The surface covered by this binder combines helices and loops, with charged and greasy side chains close together. It belongs to FAD assembly factor SdhE from Alcanivoracaceae, and the binder is a 124-residue nanobody with three binding loops, CDR1 to CDR3. Every structure and binding effect here comes from computation, not experiment.

Target, possibly one domain of the protein: MSLADLKRRYRWQCRRGASEVEVVLYGYLDHHFEQDSEANRALFPKLLECADVDMLEWFTARSEPQDLELRAYVRHILGLVSTPS

Starting nanobody: QVQLVESGGGLVQAGGSLRLSCAASERTISDYNMGWFRQAPGKEREFVAAIDVSGSYIDYADSVKGRFTISRDNNKNTISLQMNSLKPEDTAVYYCAARLHRGYYSGLPRKIHWGQGTQVTVSS

A model of the two together, with the target as the first chain:
């Protein structure tokens, strides 16, 4: 499976109906995912399995993941993508 | 939970066409992002095509672009895959897939719901 085809599968999974979540996920996927580390890219499917309610809180800085690996990854993503205030 | 049943598979000569259908039950597909995947023996299941809940976001794998067309019919509760200019490398089991567009759920990860698959065999 090519990287382009993998990104198409993940893009399909980014369609969630919560625009605040989609903006962060698409921003990371489209602009940062390919050049990120292999370890970080391996975490993306785990992030995509998370509930939209949880990701909304994380991406708006109202809470953080309890899992430390996922927490570091969410912080990394947010540092790469800016959310307008 | 949504249940998916594929049909329309079969044996076809290279250069030929097939139309796959996926009938959904237990839930309407109007809330689901839909897709087609395929798996050849000894290979990972691979993305073929996707269509979102609105029908306006459509995507294809590079290997099928221009030859395959995904569509959805919310009134019939079906999706279809029109496959033209078929090649022997298109031989695979084809799976219909559904994923809820909005994540209302807690607990378990959001699942991709899979059909049982339909065999497509393209002979030279």
């Amino acid at each position: 499976m090519s990287l382009a085809d993998l990104k198409r599968r993940y893009r399909w999974q980014c369609r969630r109906g919560a625009s605040e979540v989609e903006v962060v996920l698409y921003g990371y996927l489209d602009h940062h995912f390919e050049q990120d580390s292999e370890a970080n890219r391996a975490l993306f499917p785990k992030l995509l399995e998370c509930a939209d309610v949880d990701m909304l809180e994380w991406f708006t800085a109202r809470s953080e993941p309890q899992d430390l690996e996922l927490r570091a990854y969410v912080r990394h993503i947010l540092g790469l993508v800016s959310t307008p205030s | 939970q949504v249940q998916l049943v594929e049909s329309g598979g079969g044996l076809v000569q290279a250069g030929g066409s097939l139309r796959l259908s996926c009938a959904a039950s237990e839930r309407t597909i109007s809330d689901y992002n839909m897709g087609w995947f395929r798996q050849a023996p000894g290979k990972e299941r691979e993305f073929v095509a996707a269509i979102d809940v609105s029908g306006s976001y459509i995507d294809y794998a590079d290997s099928v672009k221009g030859r395959f067309t995904i569509s959805r019919d919310n009134n019939k509760n079906t999706i279809s895959l029109q496959m033209n200019s078929l090649k022997p490398e298109d031989t695979a089991v084809y799976y219909c897939a559904a994923r809820l567009h909005r994540g209302y759920y807690s607990g378990l990860p959001r699942k991709i719901h899979w059909g049982q698959g339909t065999q497509v065999t393209v002979s030279s």

Numbering is sequential along each chain, with no antibody scheme. All replacements are in the binder. The starting design, which the prediction cannot place reliably on the target, is the first running best.

## Variant 1: four sites in CDR3

With alanine 97 to methionine, alanine 98 to isoleucine, glycine 103 to aspartate and arginine 110 to asparagine, predicted affinity falls. Neither design has a dependable pose, so contacts cannot explain the drop.

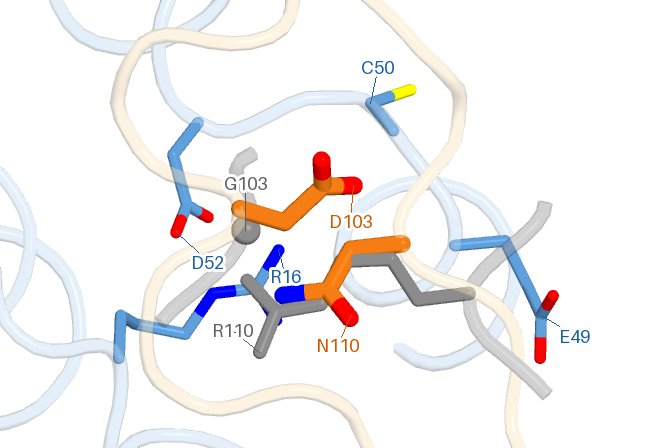
Arginine 110 to asparagine and glycine 103 to aspartate near target Arg16, Glu49 and Asp52, with old side chains gray, new ones orange and target residues blue. Only one of the repeated predictions is pictured each time, with dashes for its possible hydrogen bonds; the text follows the consensus of the predictions, so the two can differ.

## Variant 2: all three loops

After asparagine 33 to histidine, glycine 35 to isoleucine, tyrosine 57 to phenylalanine and isoleucine 112 to proline, the binder is expected to hold on more loosely than the running best. Its placement remains uncertain, leaving no contacts to compare.

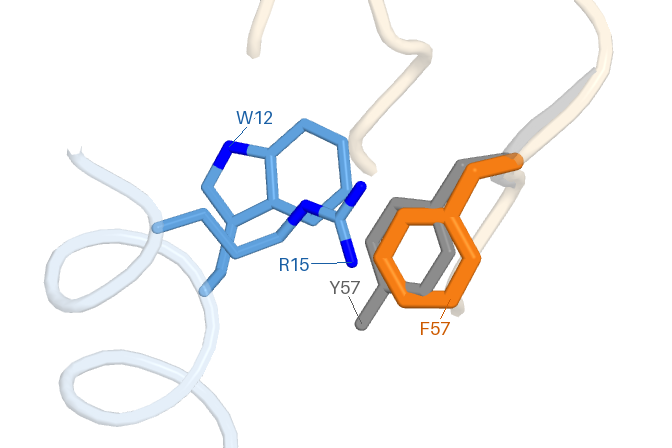
Tyrosine 57 to phenylalanine near target Trp12 and Arg15, with the old binder overlaid on the new pose.

## Variant 3: position 110

Following arginine 110 to asparagine alone, the complex shows greatly improved predicted binding. A clear pose emerges, with Asn110 resting against the target's Arg16 and making a backbone-to-backbone hydrogen bond with its Glu49. A long, positive arginine may have been repelled by Arg16, whereas a short, neutral amide can sit beside it. The other replacements in variant 1 apparently masked this benefit. This becomes the running best.

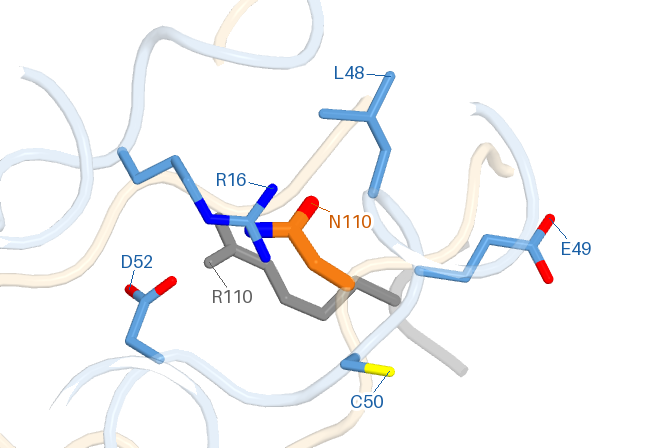
Arginine 110 to asparagine near target Arg16, Glu49 and Asp52.

## Variant 4: CDR1 and CDR3

With asparagine 33 to threonine, arginine 99 to lysine, tyrosine 105 to phenylalanine and glycine 107 to alanine, modelled affinity falls sharply. The pose becomes unreliable. In the running best, Asn33 and Arg99 both lie against the target's Trp12 and hydrogen-bond to its Arg15 backbone, while the other two sites contribute little contact. Disturbing that pair together may be the cost.

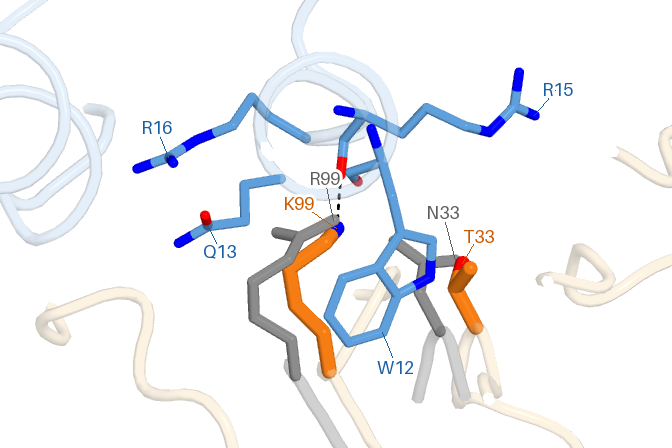
Arginine 99 to lysine and asparagine 33 to threonine near target Trp12, Gln13 and Arg15.

## Variant 5: positions 35, 99, 104 and 107

After glycine 35 to alanine, arginine 99 to lysine, tyrosine 104 to arginine and glycine 107 to lysine, the binder is predicted to hold on more tightly. Ala35's methyl group presses on the target's Trp12 and Lys107 on its Val53, both only grazed by the glycines. Lys99 still packs against the target's Trp12 and Gln13, but trades three backbone hydrogen-bond partners for its Leu48.

Position 104 loses contact with the target's Ala18, and two like-charge encounters elsewhere disappear. Better packing and less repulsion plausibly help, though no single replacement can be credited. All four carry forward.

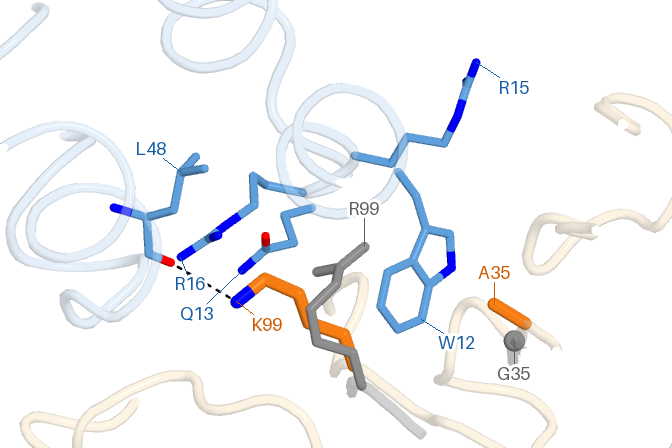
Arginine 99 to lysine and glycine 35 to alanine near target Trp12, Gln13 and Leu48.

## Variant 6: threonine, valine and two leucines

Following asparagine 33 to threonine, alanine 35 to leucine, leucine 100 to valine and isoleucine 112 to leucine, predicted binding is badly impaired. No clear pose survives. Asn33, Ala35 and Ile112 all lay against the target's Trp12, so the fit around that ring may be sensitive to shape.

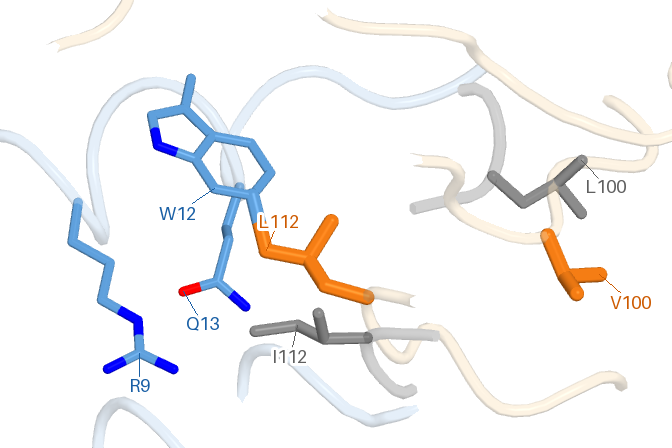
Isoleucine 112 to leucine and leucine 100 to valine near target Arg9, Trp12 and Gln13.

## Variant 7: position 56

With serine 56 to glycine, predicted affinity stays about where it was. Neither residue makes lasting contact. Elsewhere, Arg104 gains a salt bridge to the target's Glu20, while Lys65 nears its like-charged Arg8. Serine stays.

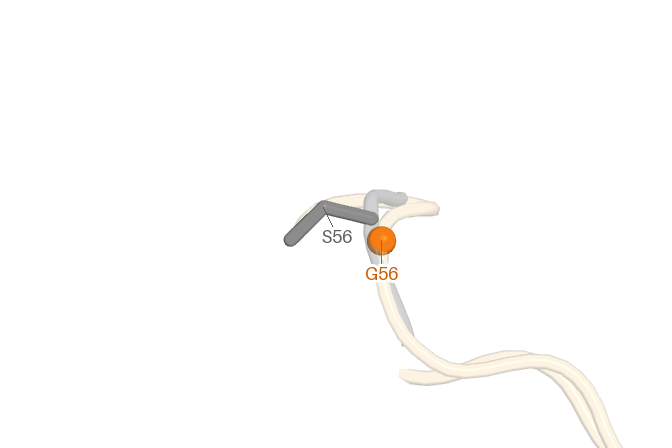
Serine 56 to glycine, with no target residue close enough to draw.

## Variant 8: positions 35, 52, 105 and 108

After alanine 35 to serine, aspartate 52 to asparagine, tyrosine 105 to serine and leucine 108 to isoleucine, the modelled hold is much looser. The binder cannot be placed confidently. Possible causes include a polar hydroxyl beside the target's Trp12 and the loss of the binder's negative Asp52 beside the target's Arg15.

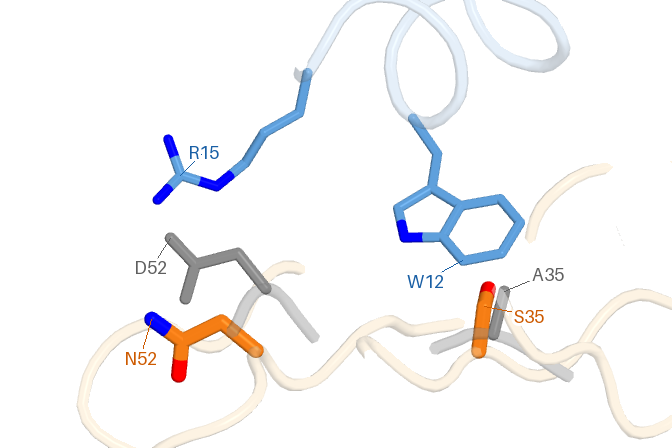
Alanine 35 to serine and aspartate 52 to asparagine near target Trp12 and Arg15.

## Variant 9: glutamine, alanine and two phenylalanines

Following asparagine 33 to glutamine, tyrosine 57 to alanine, alanine 97 to phenylalanine and proline 109 to phenylalanine, computed binding is severely impaired. The pose dissolves. Larger residues at 33 and 97 could crowd the target's Trp12, and alanine lacks the ring that Tyr57 laid against its Arg15.

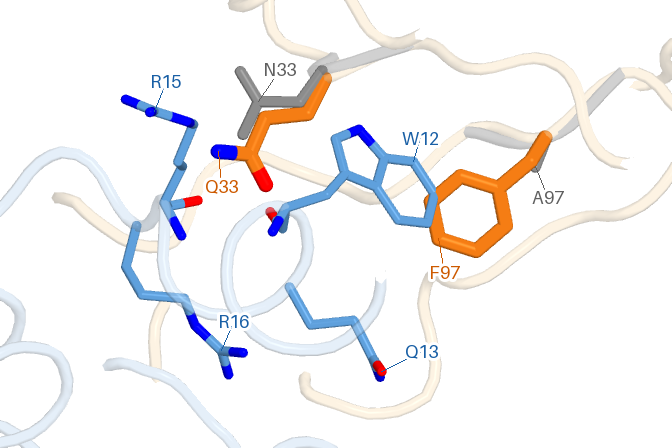
Asparagine 33 to glutamine and alanine 97 to phenylalanine near target Trp12 and Arg15, with the variant overlaid on the earlier pose.

## Variant 10: a serine and three glycines

With threonine 28 to serine, arginine 102 to glycine, serine 106 to glycine and lysine 107 to glycine, predicted affinity falls. Position 107 now only skims the target's Val53, position 106 loses its light contacts, and Lys99's bond to the target's Leu48 goes. Three added glycines may also make CDR3 too flexible.

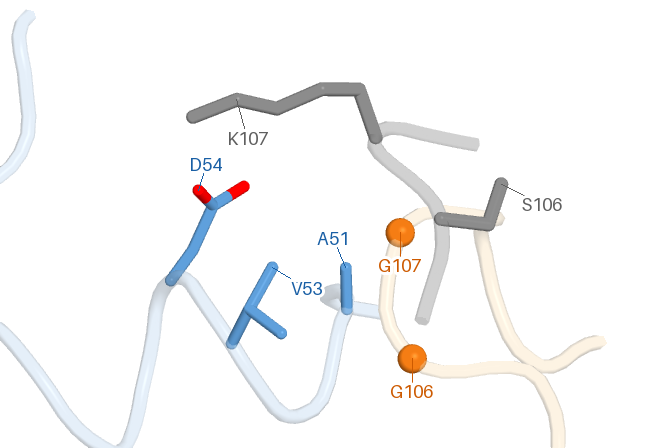
Lysine 107 to glycine and serine 106 to glycine near target Ala51 and Val53.

## Variant 11: position 33

After asparagine 33 to methionine, the binder is predicted to hold on far more loosely. Methionine touches the target's Arg15 but cannot reproduce asparagine's hydrogen bond to that backbone, and packing against its Trp12 is lost. The binder's neighboring Met34 also loses its backbone bond to Trp12. New contacts from CDR3 do not compensate, suggesting that a compact amide matters here.

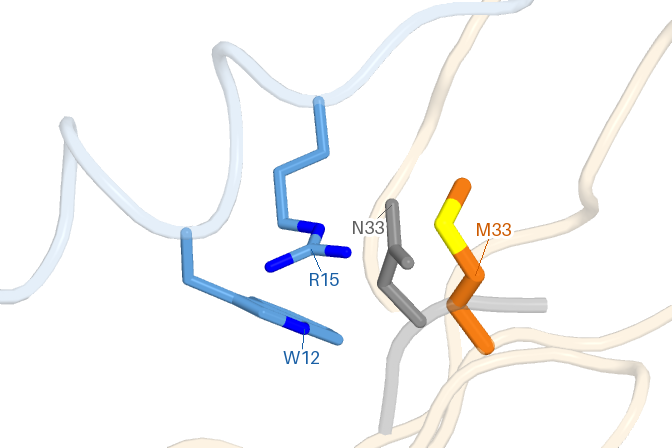
Asparagine 33 to methionine near target Trp12 and Arg15.

## Variant 12: four hydrophobic side chains

Following alanine 50 to leucine, tyrosine 57 to isoleucine, arginine 102 to methionine and leucine 108 to phenylalanine, modelled binding is impaired. All four sites keep their partners, so their contacts explain little. Ala97 does lose touch with the target's Trp12, perhaps because the bulkier Leu50 shifts the fit.

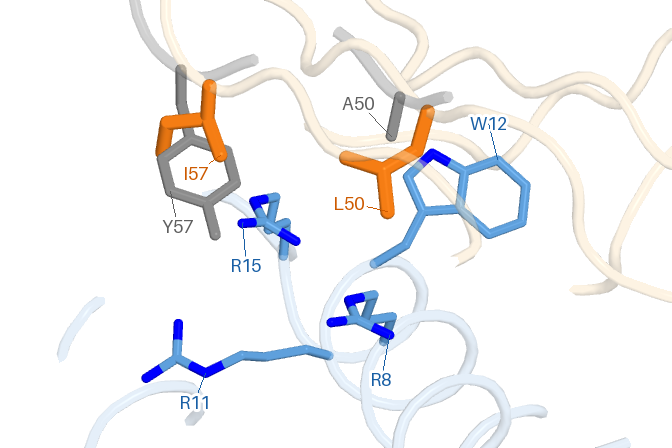
Alanine 50 to leucine and tyrosine 57 to isoleucine near target Trp12 and Arg15.

## Variant 13: positions 50, 106, 109 and 112

With alanine 50 to tyrosine, serine 106 to proline, proline 109 to leucine and isoleucine 112 to leucine, expected affinity falls steeply. No dependable pose remains. Tyrosine may be too large for Ala50's place against the target's Trp12, and moving a proline could reshape CDR3.

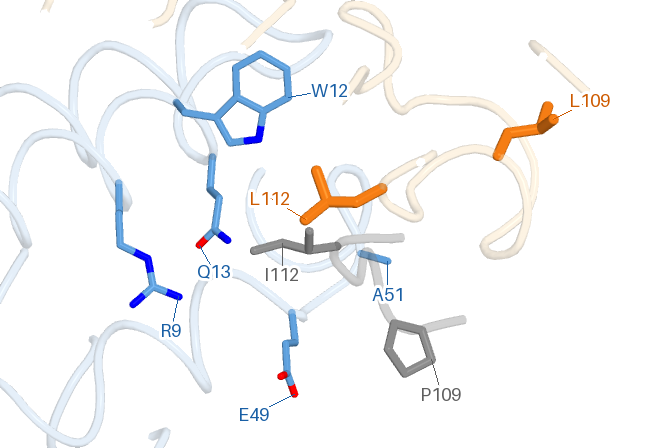
Isoleucine 112 to leucine and proline 109 to leucine near target Trp12, Gln13 and Glu49.

## Variant 14: positions 52, 98, 105 and 108

After aspartate 52 to glycine, alanine 98 to glycine, tyrosine 105 to leucine and leucine 108 to tyrosine, the predicted hold is much looser. Leu105 gains packing against the target's Asp52 and Leu56, but the binder's position 52 lets go of the target's Arg15. As in variant 8, removing that acid is a plausible but unisolated cause.

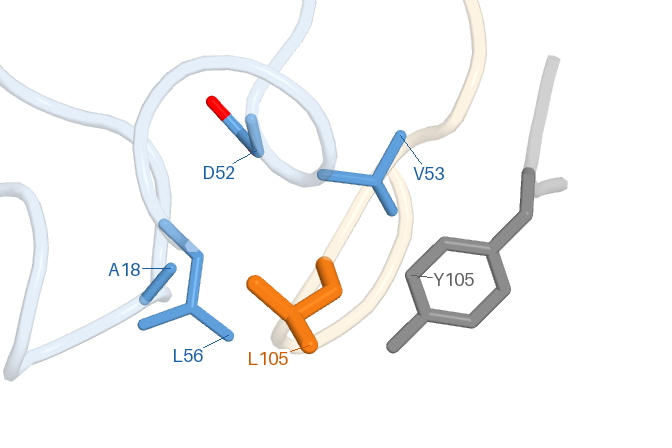
Tyrosine 105 to leucine near target Asp52, Val53 and Leu56, with the old binder overlaid on the new pose.

## Variant 15: positions 35, 50, 57 and 112

Following alanine 35 to serine, alanine 50 to arginine, tyrosine 57 to threonine and isoleucine 112 to leucine, computed binding is greatly impaired. The placement turns uncertain. Three of these sites packed against the target's Trp12, and Arg50 would bring bulk and positive charge to an arginine-rich helix.

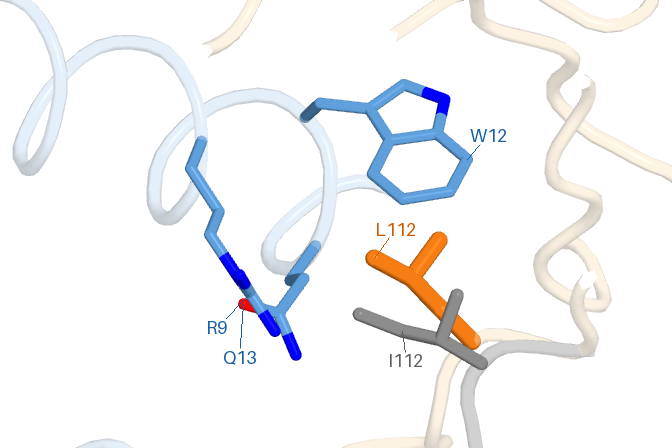
Isoleucine 112 to leucine near target Trp12 and Gln13, with the variant overlaid on the earlier pose.

## Variant 16: asparagine, tyrosine and two glutamates

With tyrosine 57 to asparagine, arginine 102 to glutamate, asparagine 110 to glutamate and isoleucine 112 to tyrosine, predicted affinity falls a long way. The pose is no longer trustworthy. Asn110 lay against the target's Arg16 but also hydrogen-bonded to its Glu49 and Asp52, acids that might repel a glutamate.

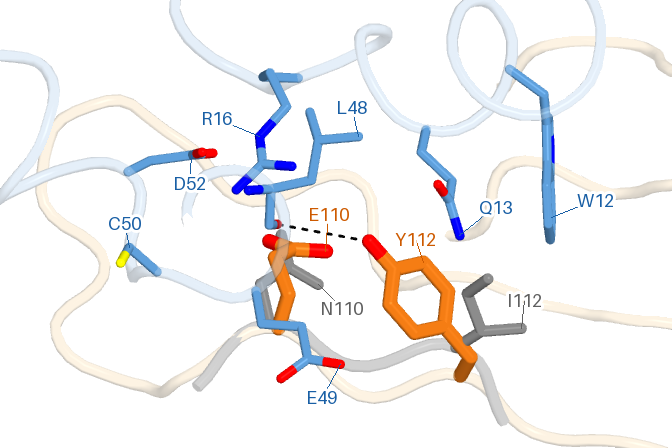
Asparagine 110 to glutamate and isoleucine 112 to tyrosine near target Trp12, Arg16, Glu49 and Asp52.

## Variant 17: positions 54, 102, 105 and 108

After serine 54 to asparagine, arginine 102 to leucine, tyrosine 105 to alanine and leucine 108 to tyrosine, the binder is expected to hold on more tightly. Ala105 settles against the target's Asp52, where tyrosine only brushed its Val53. The other three sites still make little or no contact.

Gly103 and Ser106 gain backbone-to-backbone bonds with the target's Arg16 and Asp52 respectively, and Lys99 swaps the target's Leu48 backbone for that of Arg15. The replacements may together let CDR3 lie closer, and all four are kept.

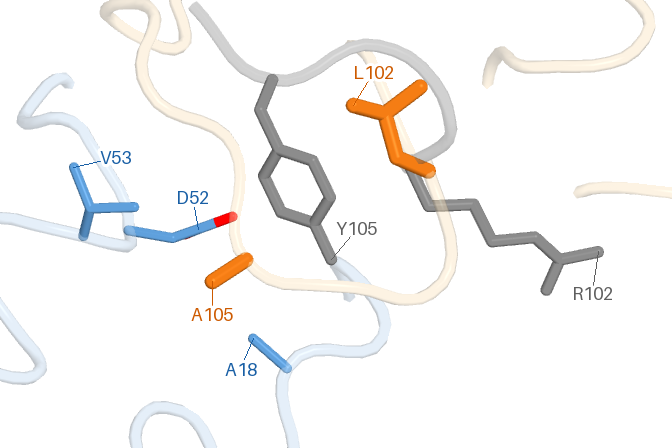
Tyrosine 105 to alanine and arginine 102 to leucine near target Ala18, Asp52 and Val53, with the old binder overlaid on the new pose.

## What this target wants

The best design overall combines variants 3, 5 and 17. It has a confidently modelled interface and far better predicted binding than the start.

Final nanobody: QVQLVESGGGLVQAGGSLRLSCAASERTISDYNMAWFRQAPGKEREFVAAIDVNGSYIDYADSVKGRFTISRDNNKNTISLQMNSLKPEDTAVYYCAAKLHLGRASKYPNKIHWGQGTQVTVSS

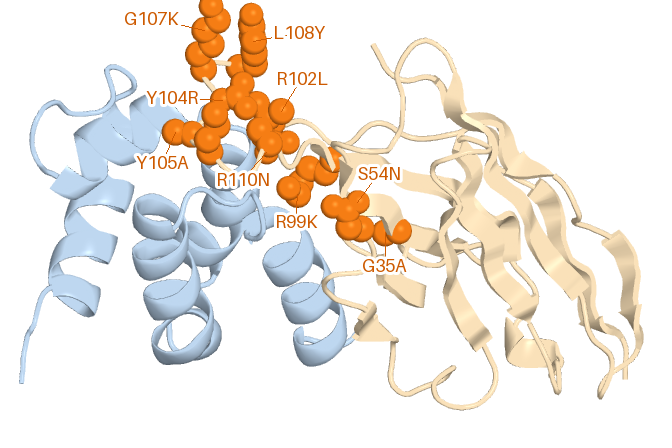
The final complex, with the target pale blue, the binder pale orange and side chains that differ from the start as orange spheres.

The predictions favor a snug fit around the target's Trp12, with small alanines at binder positions 35, 50 and 97, alongside Phe37, Lys99 and Ile112. They favor acids facing the target's arginines: the binder's Asp52 pairs with Arg15, and its Asp59 and Asp62 with Arg8. Binder Tyr57 and His101 also lie against the target's Arg15. Across the site, CDR3 uses backbone bonds, Ala105 and Lys107 to meet the target's Asp52 and Val53, and Lys111 to pair with its Glu49.

The firmest preferences, each isolated by a single replacement, are for asparagine at 33, where it bonds to the target's backbone, and at 110, between target charges of both signs. More tentatively, the predictions argue against bulkier or reshaped side chains around the target's Trp12, removing the binder's acid at 52 or ring at 57, and filling CDR3 with glycines.